# Reading a nanobody's interface with CheW, one side chain at a time

The target is the chemotaxis protein CheW from Nevskiaceae: MSGARRDDQSLSRWVCFELAGQLYGLPISGVQEVLADISIEPVPGTTPLVLGVINLRGNVVTVLDLRRHFGFPAVQDAQTRIIVVDHGSEALGLCVDRVADVRKLAEGAIKPAPAAGGGAAEAGIRGMVSRSGELLTLLDPARLLAELPLLV

The starting binder is a nanobody (VHH): QVQLQESGGGLVQAGDSLRLSCAASGRTEGIKTMGWFRQAPGKEREFVAGIRWSGGSTHYADFVKGRFTISRDNVKNTVYLQMNSLKPEDTAVYYCAARSLDLDPTDELNFQYWGQGTQVTVSS

The predicted pose of the binder on its target:
Amino acid sequence: MSGARRDDQSLSRWVCFELAGQLYGLPISGVQEVLADISIEPVPGTTPLVLGVINLRGNVVTVLDLRRHFGFPAVQDAQTRIIVVDHGSEALGLCVDRVADVRKLAEGAIKPAPAAGGGAAEAGIRGMVSRSGELLTLLDPARLLAELPLLV
Amino acid sequence: QVQLQESGGGLVQAGDSLRLSCAASGRTEGIKTMGWFRQAPGKEREFVAGIRWSGGSTHYADFVKGRFTISRDNVKNTVYLQMNSLKPEDTAVYYCAARSLDLDPTDELNFQYWGQGTQVTVSS
Repeated sequence: MSGARRDDQSLSRWVCFELAGQLYGLPISGVQEVLADISIEPVPGTTPLVLGVINLRGNVVTVLDLRRHFGFPAVQDAQTRIIVVDHGSEALGLCVDRVADVRKLAEGAIKPAPAAGGGAAEAGIRGMVSRSGELLTLLDPARLLAELPLLV
Repeated sequence: QVQLQESGGGLVQAGDSLRLSCAASGRTEGIKTMGWFRQAPGKEREFVAGIRWSGGSTHYADFVKGRFTISRDNVKNTVYLQMNSLKPEDTAVYYCAARSLDLDPTDELNFQYWGQGTQVTVSS
């Protein structure tokens, strides 16, 4: 494990992506892959959060609309990506506007969200990092995915 | 999960050749790029060479361009690093790495999976 002994705090890597012009991050350890140009098949009887399913090499993977989760209108275009993440023994797809980069962050640099409490925790927000005028909202996948209303 | 296993390291003399191998196993179908990094004692880990799964395009660090060749066996899910005209400054631990992200293939932060490394020692 290179570089871990440079600081007193653990460093972690985050896959950074955009929703409505704002930056978010997911822990890289839970990310399986990022997909482009894949058809999402709608599924009746699901909430608006559920965009549908994809066939990933013979496996059915449910795809969620993170824009809808955070209260943004649904939008897909040529930059749209699906981030495939671990969810228990299965995988879920998270539809995002684009994938930006991977960043290494110290745990001590993560600040609580300004609206911390039921709202931020319910939305799956771990915290925030501000760097060079950019705000990065860090997500907690376990909380983000645990209580989603998938069926109507 | 993807697991990577390097082999082929060892002690050689300056001017010799060596071929490193890296076998990928597990959920390999999503891999976009595989490559090699190295870390000499007291130095930062640095990119050596990379090869894309689709199309087979290659990228090389400037310091090894022309001496090293990366290749892939599509059937065995294995990548190779052929290292020719080795110099003492090539002495390092060589790490195989793989990524399933569509990001800059030369930045080590973008590689999700790493092998344990194989030692290459080049004596004069």

The site on CheW is mostly strand, made up of R13 and V15, the stretch from Q32 to L35, and V99 to V102 with K104. A helix contributes I28, and loops contribute V31 and R57. This surface mixes aliphatic side chains with charges of both signs.

Residues are numbered sequentially along each chain, without an antibody numbering scheme. From here on, target residues are labelled as CheW's, and the rest belong to the nanobody. Each step makes one replacement in the incumbent, the best design so far. All structures and effects on binding come from computed models of the complex, not from measurements.

## 1. I31→R

I31 lies in CDR1, and its contacts are unknown because the starting nanobody cannot be placed reliably on CheW. Arginine here is predicted to destabilize the complex. The placement remains uncertain, so no contact explains why a long, charged side chain does worse than a branched hydrophobic one.

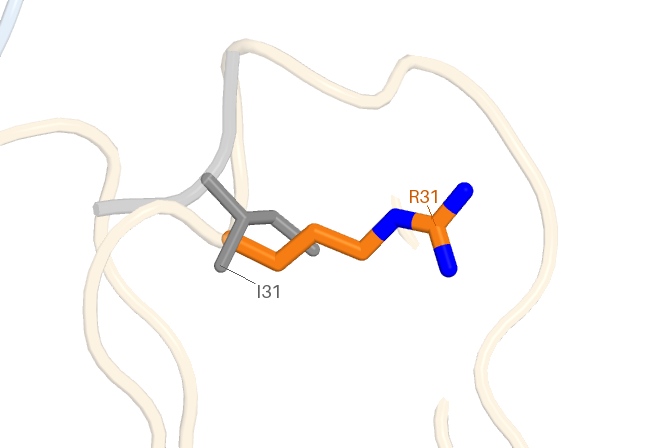
I31→R, with the old binder laid onto the new pose, the old side chain gray and the new one orange; CheW residues, blue in close-ups, are too distant to be drawn. Each close-up shows one of several predicted models, with close polar atoms joined by dashes; the discussion ignores those that don't recur across predictions.

## 2. Y113→L

Y113, at the end of CDR3, likewise has no assignable partners. With leucine in its place, the nanobody is predicted to bind more weakly. The replacement keeps hydrophobic character while giving up the ring and hydroxyl, but the model is too uncertain to show whether either is missed.

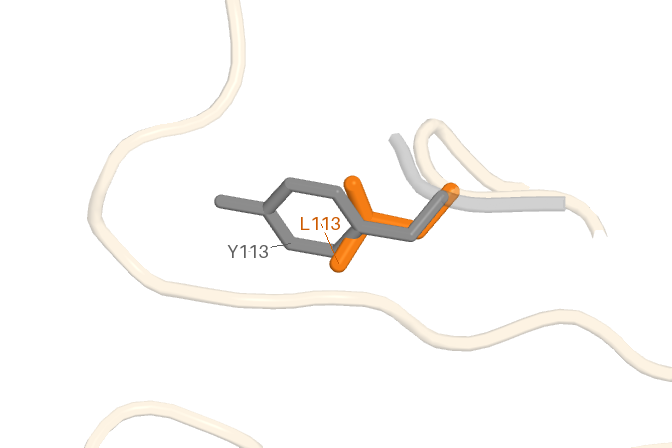
Y113→L, with the old binder laid onto the new pose and no CheW residue near enough to draw.

## 3. Y113→T

The same tyrosine, its contacts still unknown, becomes a small, polar threonine. The predicted complex is less stable, and the starting design remains the incumbent. Again no trustworthy arrangement emerges. Two different smaller residues have now lost to tyrosine, which suggests some role for its bulk or its ring.

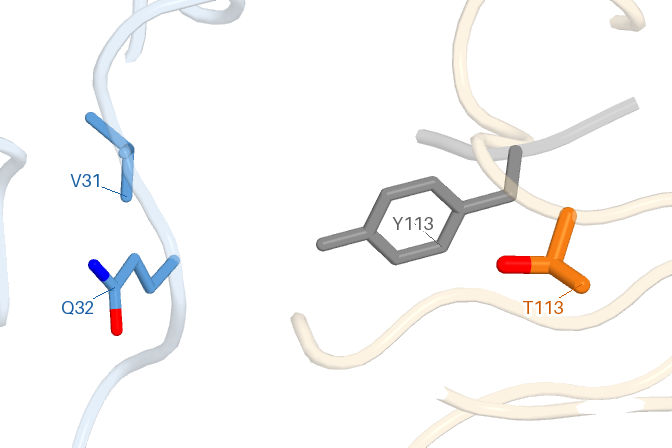
Y113→T, shown with CheW V31 and Q32.

## 4. T33→A

T33 in CDR1, also without assignable contacts, is trimmed to alanine. This is predicted to stabilize the complex greatly, and the variant becomes the incumbent.

The nanobody now has a credible position on CheW, yet A33 makes no consistent contact with it. The benefit is therefore probably indirect. Removing threonine's hydroxyl and methyl groups may give the neighbouring loops room to settle into a shape that fits the target.

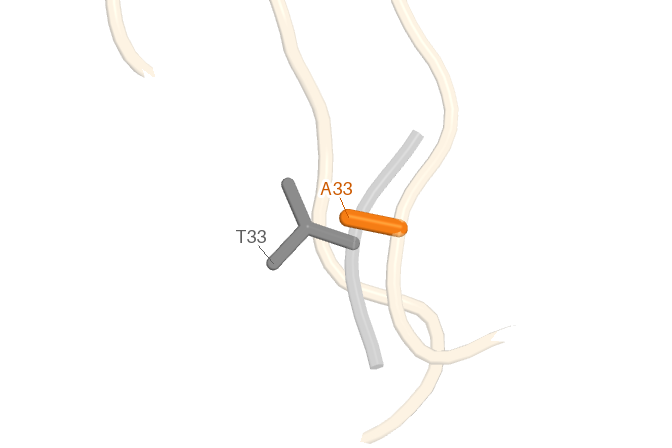
T33→A, with no CheW residue close enough to appear.

## 5. S100→N

S100 in CDR3 hydrogen-bonds to the backbone of CheW Q32 and rests against CheW E33. The asparagine variant is predicted to bind far more weakly, and its position on the target becomes uncertain. Asparagine can also form hydrogen bonds, so the likely trouble is the size and geometry of its amide so close to the target strand.

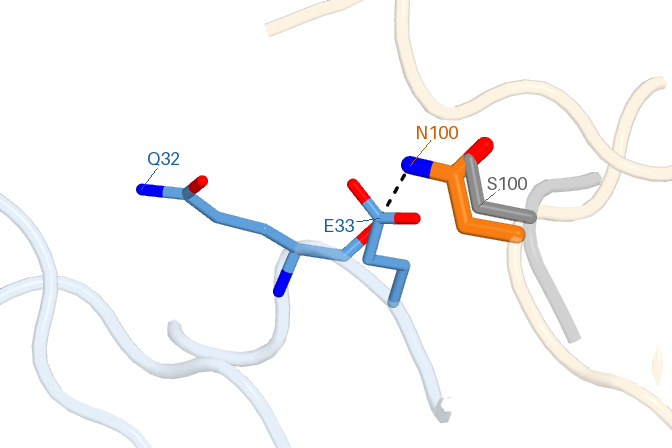
S100→N beside CheW Q32 and E33.

## 6. E108→N

E108 in CDR3 only grazes CheW R13. Replacing it with asparagine is predicted to destabilize the complex severely, leaving no dependable binding mode. So light a contact hardly explains so large a loss. The carboxylate may attract the arginine from a distance or help hold CDR3 in shape, and a shorter, neutral amide could fail at either.

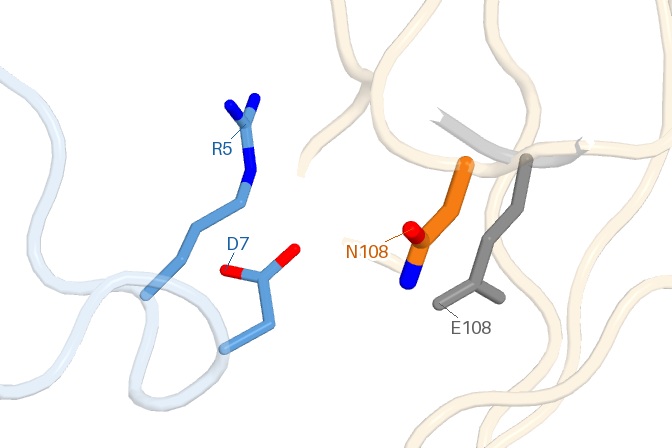
E108→N, shown with CheW R5 and D7.

## 7. G30→L

G30 in CDR1 lies just within reach of CheW E33 and R57. With leucine here, predicted binding is much weaker.

L30 does lie against CheW Q32 and E33, and R27 gains a hydrogen bond to CheW Q32. However, R27 also comes close to the like charge of CheW R57, and K32 loses its hydrogen bond to the backbone of CheW V34. The added bulk seems to rearrange CDR1 at a cost that the new packing cannot repay.

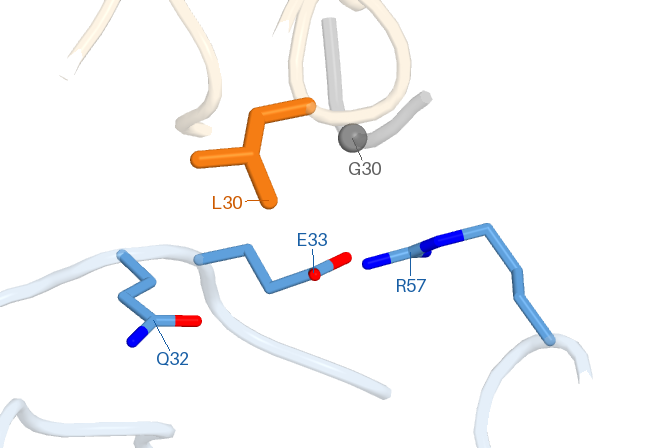
G30→L with CheW Q32, E33 and R57.

## 8. L101→S

L101 in CDR3 makes a hydrophobic contact with CheW I28. Serine is predicted to destabilize the complex sharply, and the nanobody can no longer be placed with confidence. A short hydroxyl side chain cannot cover an isoleucine as leucine does, so the replacement probably removes a nonpolar anchor.

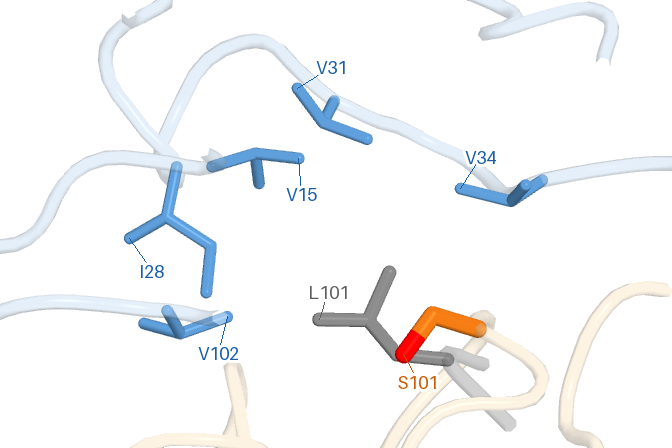
L101→S among CheW V15, I28, V31, V34 and V102.

## 9. G30→S

G30, with its glancing contacts to CheW E33 and R57, now becomes serine. This variant is predicted to bind far more weakly, and its docking is unresolved. Since both a small polar residue and a large nonpolar one fare badly, the loop probably needs glycine itself, either for its backbone freedom or for its lack of a side chain.

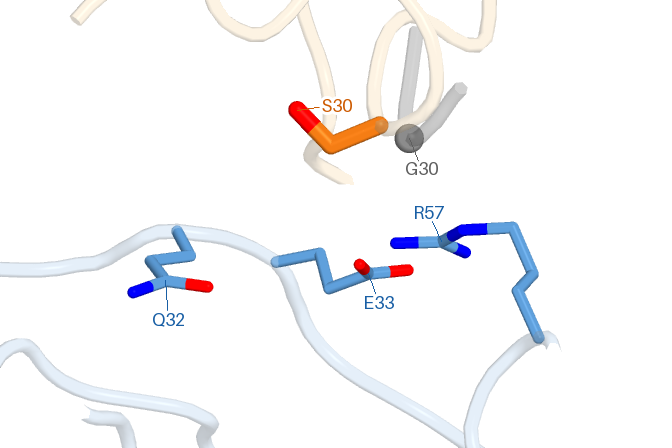
G30→S with CheW Q32, E33 and R57.

## 10. E29→D

E29 in CDR1 leans against CheW R57, and aspartate offers the same charge on a shorter arm. The replacement is predicted to destabilize the complex, so glutamate stays.

D29 keeps the packing and forms a salt bridge with CheW R57, while S100 gains a main-chain hydrogen bond with CheW V34. These contacts look favorable and do not explain the result. One possibility is that the loop strains to bring the shorter side chain to its partner.

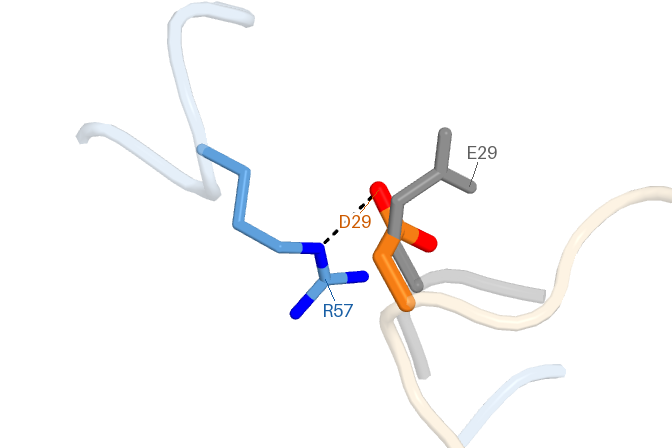
E29→D next to CheW R57.

## 11. R27→T

R27 in CDR1 makes only marginal contact with CheW Q32. Threonine brings a large drop in predicted stability, and the binding mode is no longer well defined. The lost contact seems too slight to be the whole cause. Arginine may support the conformation of CDR1, or a β-branched residue may disturb it.

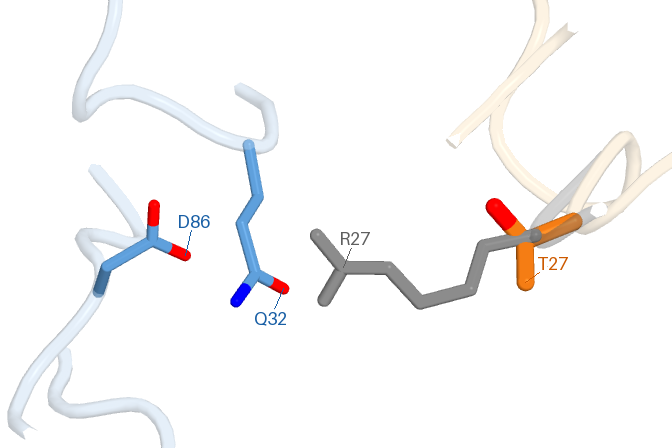
R27→T, shown with CheW Q32 and D86.

## 12. F111→Y

F111 in CDR3 hydrogen-bonds through its backbone to CheW R13. With tyrosine, which adds a hydroxyl to the ring, the nanobody is predicted to bind more tightly. The incumbent now carries T33→A/F111→Y.

Y111 keeps the same bond, and elsewhere the backbone of S100 gains a hydrogen bond with that of CheW V34. The hydroxyl has no evident partner on the target, so it probably acts by adjusting how CDR3 lies along the strand.

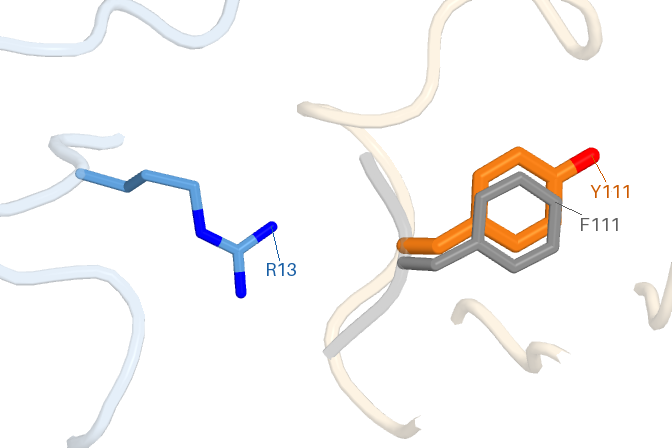
F111→Y beside CheW R13.

## 13. S100→N

In the new incumbent, S100 has its main-chain bond with CheW V34 as well as its contacts with CheW Q32 and E33. Asparagine in this setting is predicted to destabilize the complex greatly.

This time the model is interpretable. N100 still bonds to the backbone of CheW Q32 and sits against CheW Q32 and E33, but the main-chain bond is gone. The larger side chain probably props the two backbones apart, consistent with the crowding suspected in step 5.

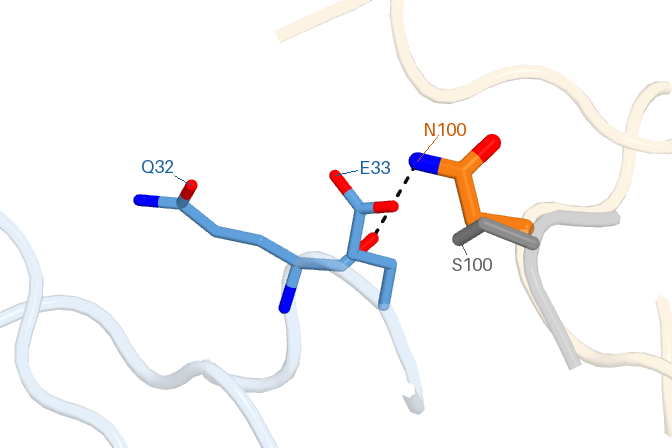
S100→N in step 13, with CheW Q32 and E33.

## 14. Y113→R

Y113 can now be seen to brush CheW V31 and Q32. The arginine variant is predicted to bind more weakly, and R113 has no lasting contact with the target. Leucine, threonine and arginine have all lost to tyrosine despite their different sizes and polarities. A reasonable inference is that the aromatic ring supports the base of CDR3 at the rim of the interface.

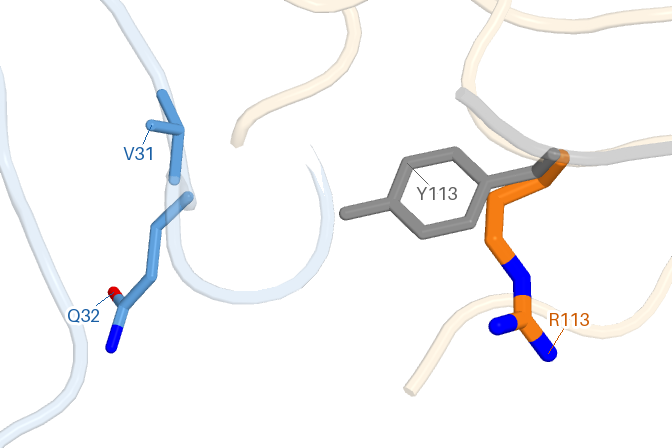
Y113→R, shown with CheW V31 and Q32.

## 15. Y111→T

Y111 bonds to CheW R13 through its main chain, which threonine could also do. The replacement is predicted to destabilize the complex substantially.

T111 does retain that bond, but S100 loses its backbone pairing with CheW V34, and L109 comes away from CheW V102. Losses at two other positions suggest that the ring braces CDR3, a job that tyrosine appears to do better than phenylalanine and much better than threonine.

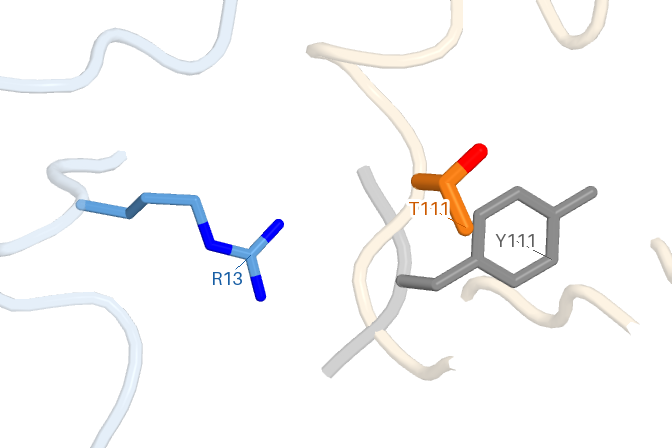
Y111→T beside CheW R13.

## 16. Q112→W

Q112 in CDR3 lies against CheW I28 and hydrogen-bonds to the backbone of CheW V31. With tryptophan, the nanobody is predicted to bind much more weakly and has no reliable placement. Glutamine is slender and flexible enough to pack while presenting its amide to the backbone. A bulky, rigid indole probably cannot do both in this space.

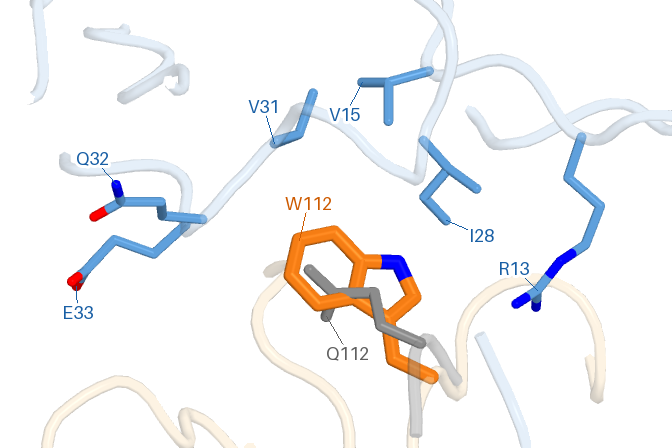
Q112→W among CheW R13, V15, I28, V31, Q32 and E33.

## 17. R99→Q

R99, near the start of CDR3, has no persistent contact with CheW. Glutamine is predicted to stabilize the complex and is carried forward into the incumbent.

Q99 has no regular partner on the target either, but its neighbours' contacts shift. L101 regains the packing against CheW I28 seen in an earlier incumbent, while S100 gives up its hydrogen bond to the backbone of CheW Q32. A shorter, neutral residue may let the loop seat its leucine better, and that may be worth more than the lost bond.

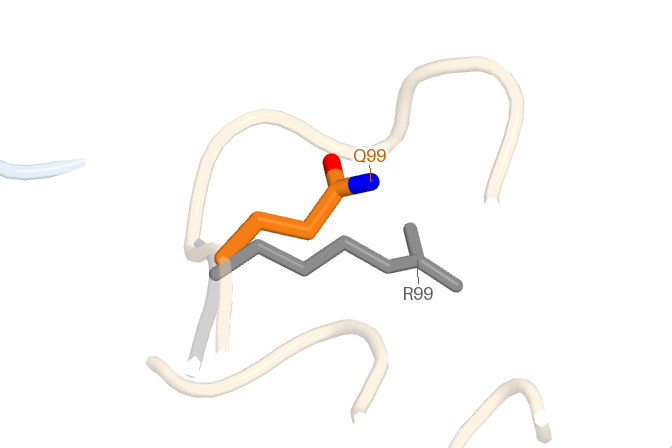
R99→Q, with no CheW residue within drawing distance.

## 18. S100→D

S100 now rests against CheW E33 and pairs with the backbone of CheW V34. Aspartate here is predicted to weaken binding, so serine stays.

D100 keeps both contacts, and N110 gains a hydrogen bond to the backbone of CheW V102. Against that, K32 and Q112 lose their bonds to the backbones of CheW V34 and V31 respectively, and L101 leaves CheW I28. As with asparagine, extra bulk probably displaces the surrounding residues, and a carboxylate beside CheW E33 may add repulsion.

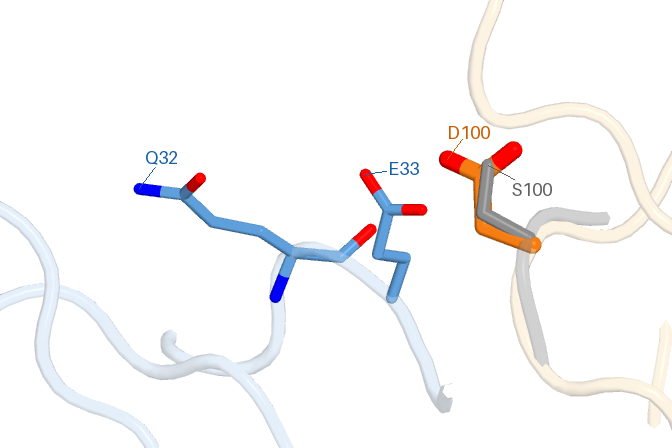
S100→D beside CheW Q32 and E33.

## The resulting design

The best design is the incumbent from step 17, T33→A/R99→Q/F111→Y: QVQLQESGGGLVQAGDSLRLSCAASGRTEGIKAMGWFRQAPGKEREFVAGIRWSGGSTHYADFVKGRFTISRDNVKNTVYLQMNSLKPEDTAVYYCAAQSLDLDPTDELNYQYWGQGTQVTVSS

It is predicted to bind far more tightly than the starting nanobody, and its interface is modelled with confidence. None of the three replacements adds a steady target contact of its own, so all probably help by positioning other residues.

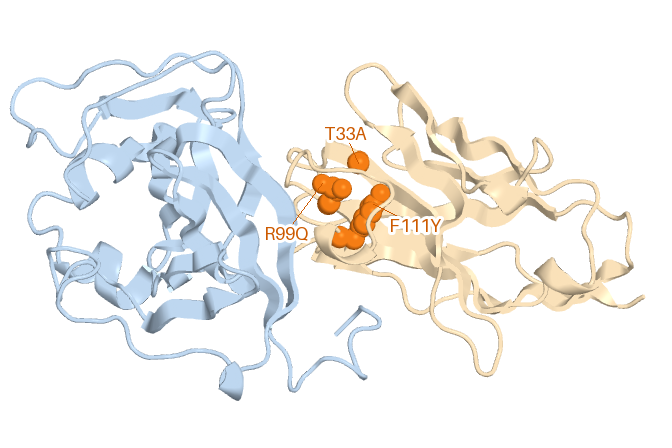
The whole final complex, with CheW pale blue, the nanobody pale orange and the side chains of T33→A/R99→Q/F111→Y as orange spheres.

## What CheW wants from a binder

The predictions favor a CDR3 that covers the site's nonpolar surfaces with aliphatic side chains. L101 meets CheW I28 and V34, L103 meets CheW V99 and D101, and L109 meets CheW R13, V102 and K104. Of these leucines, only L101 is tested by a replacement.

They also favor hydrogen bonds involving the main chain. A small serine at 100 pairs with CheW V34, a slender glutamine at 112 reaches the backbone of CheW V31, and the backbones of L109 and Y111 engage CheW R13. From CDR1, K32 bonds to the backbone of CheW V34 and forms a salt bridge with CheW E33, while E29 lies against CheW R57.

Around these contacts, the models prefer glycine at 30, alanine at 33, glutamine at 99 and tyrosine at 111 and 113, with R27 and E108 left in place. They disfavor enlarging 30, 100 or 112, shortening E29, putting a small polar residue at 101, and removing the ring at 111 or 113. A residue with little target contact can still matter greatly to predicted binding, and a new salt bridge or extra packing is no assurance of a gain.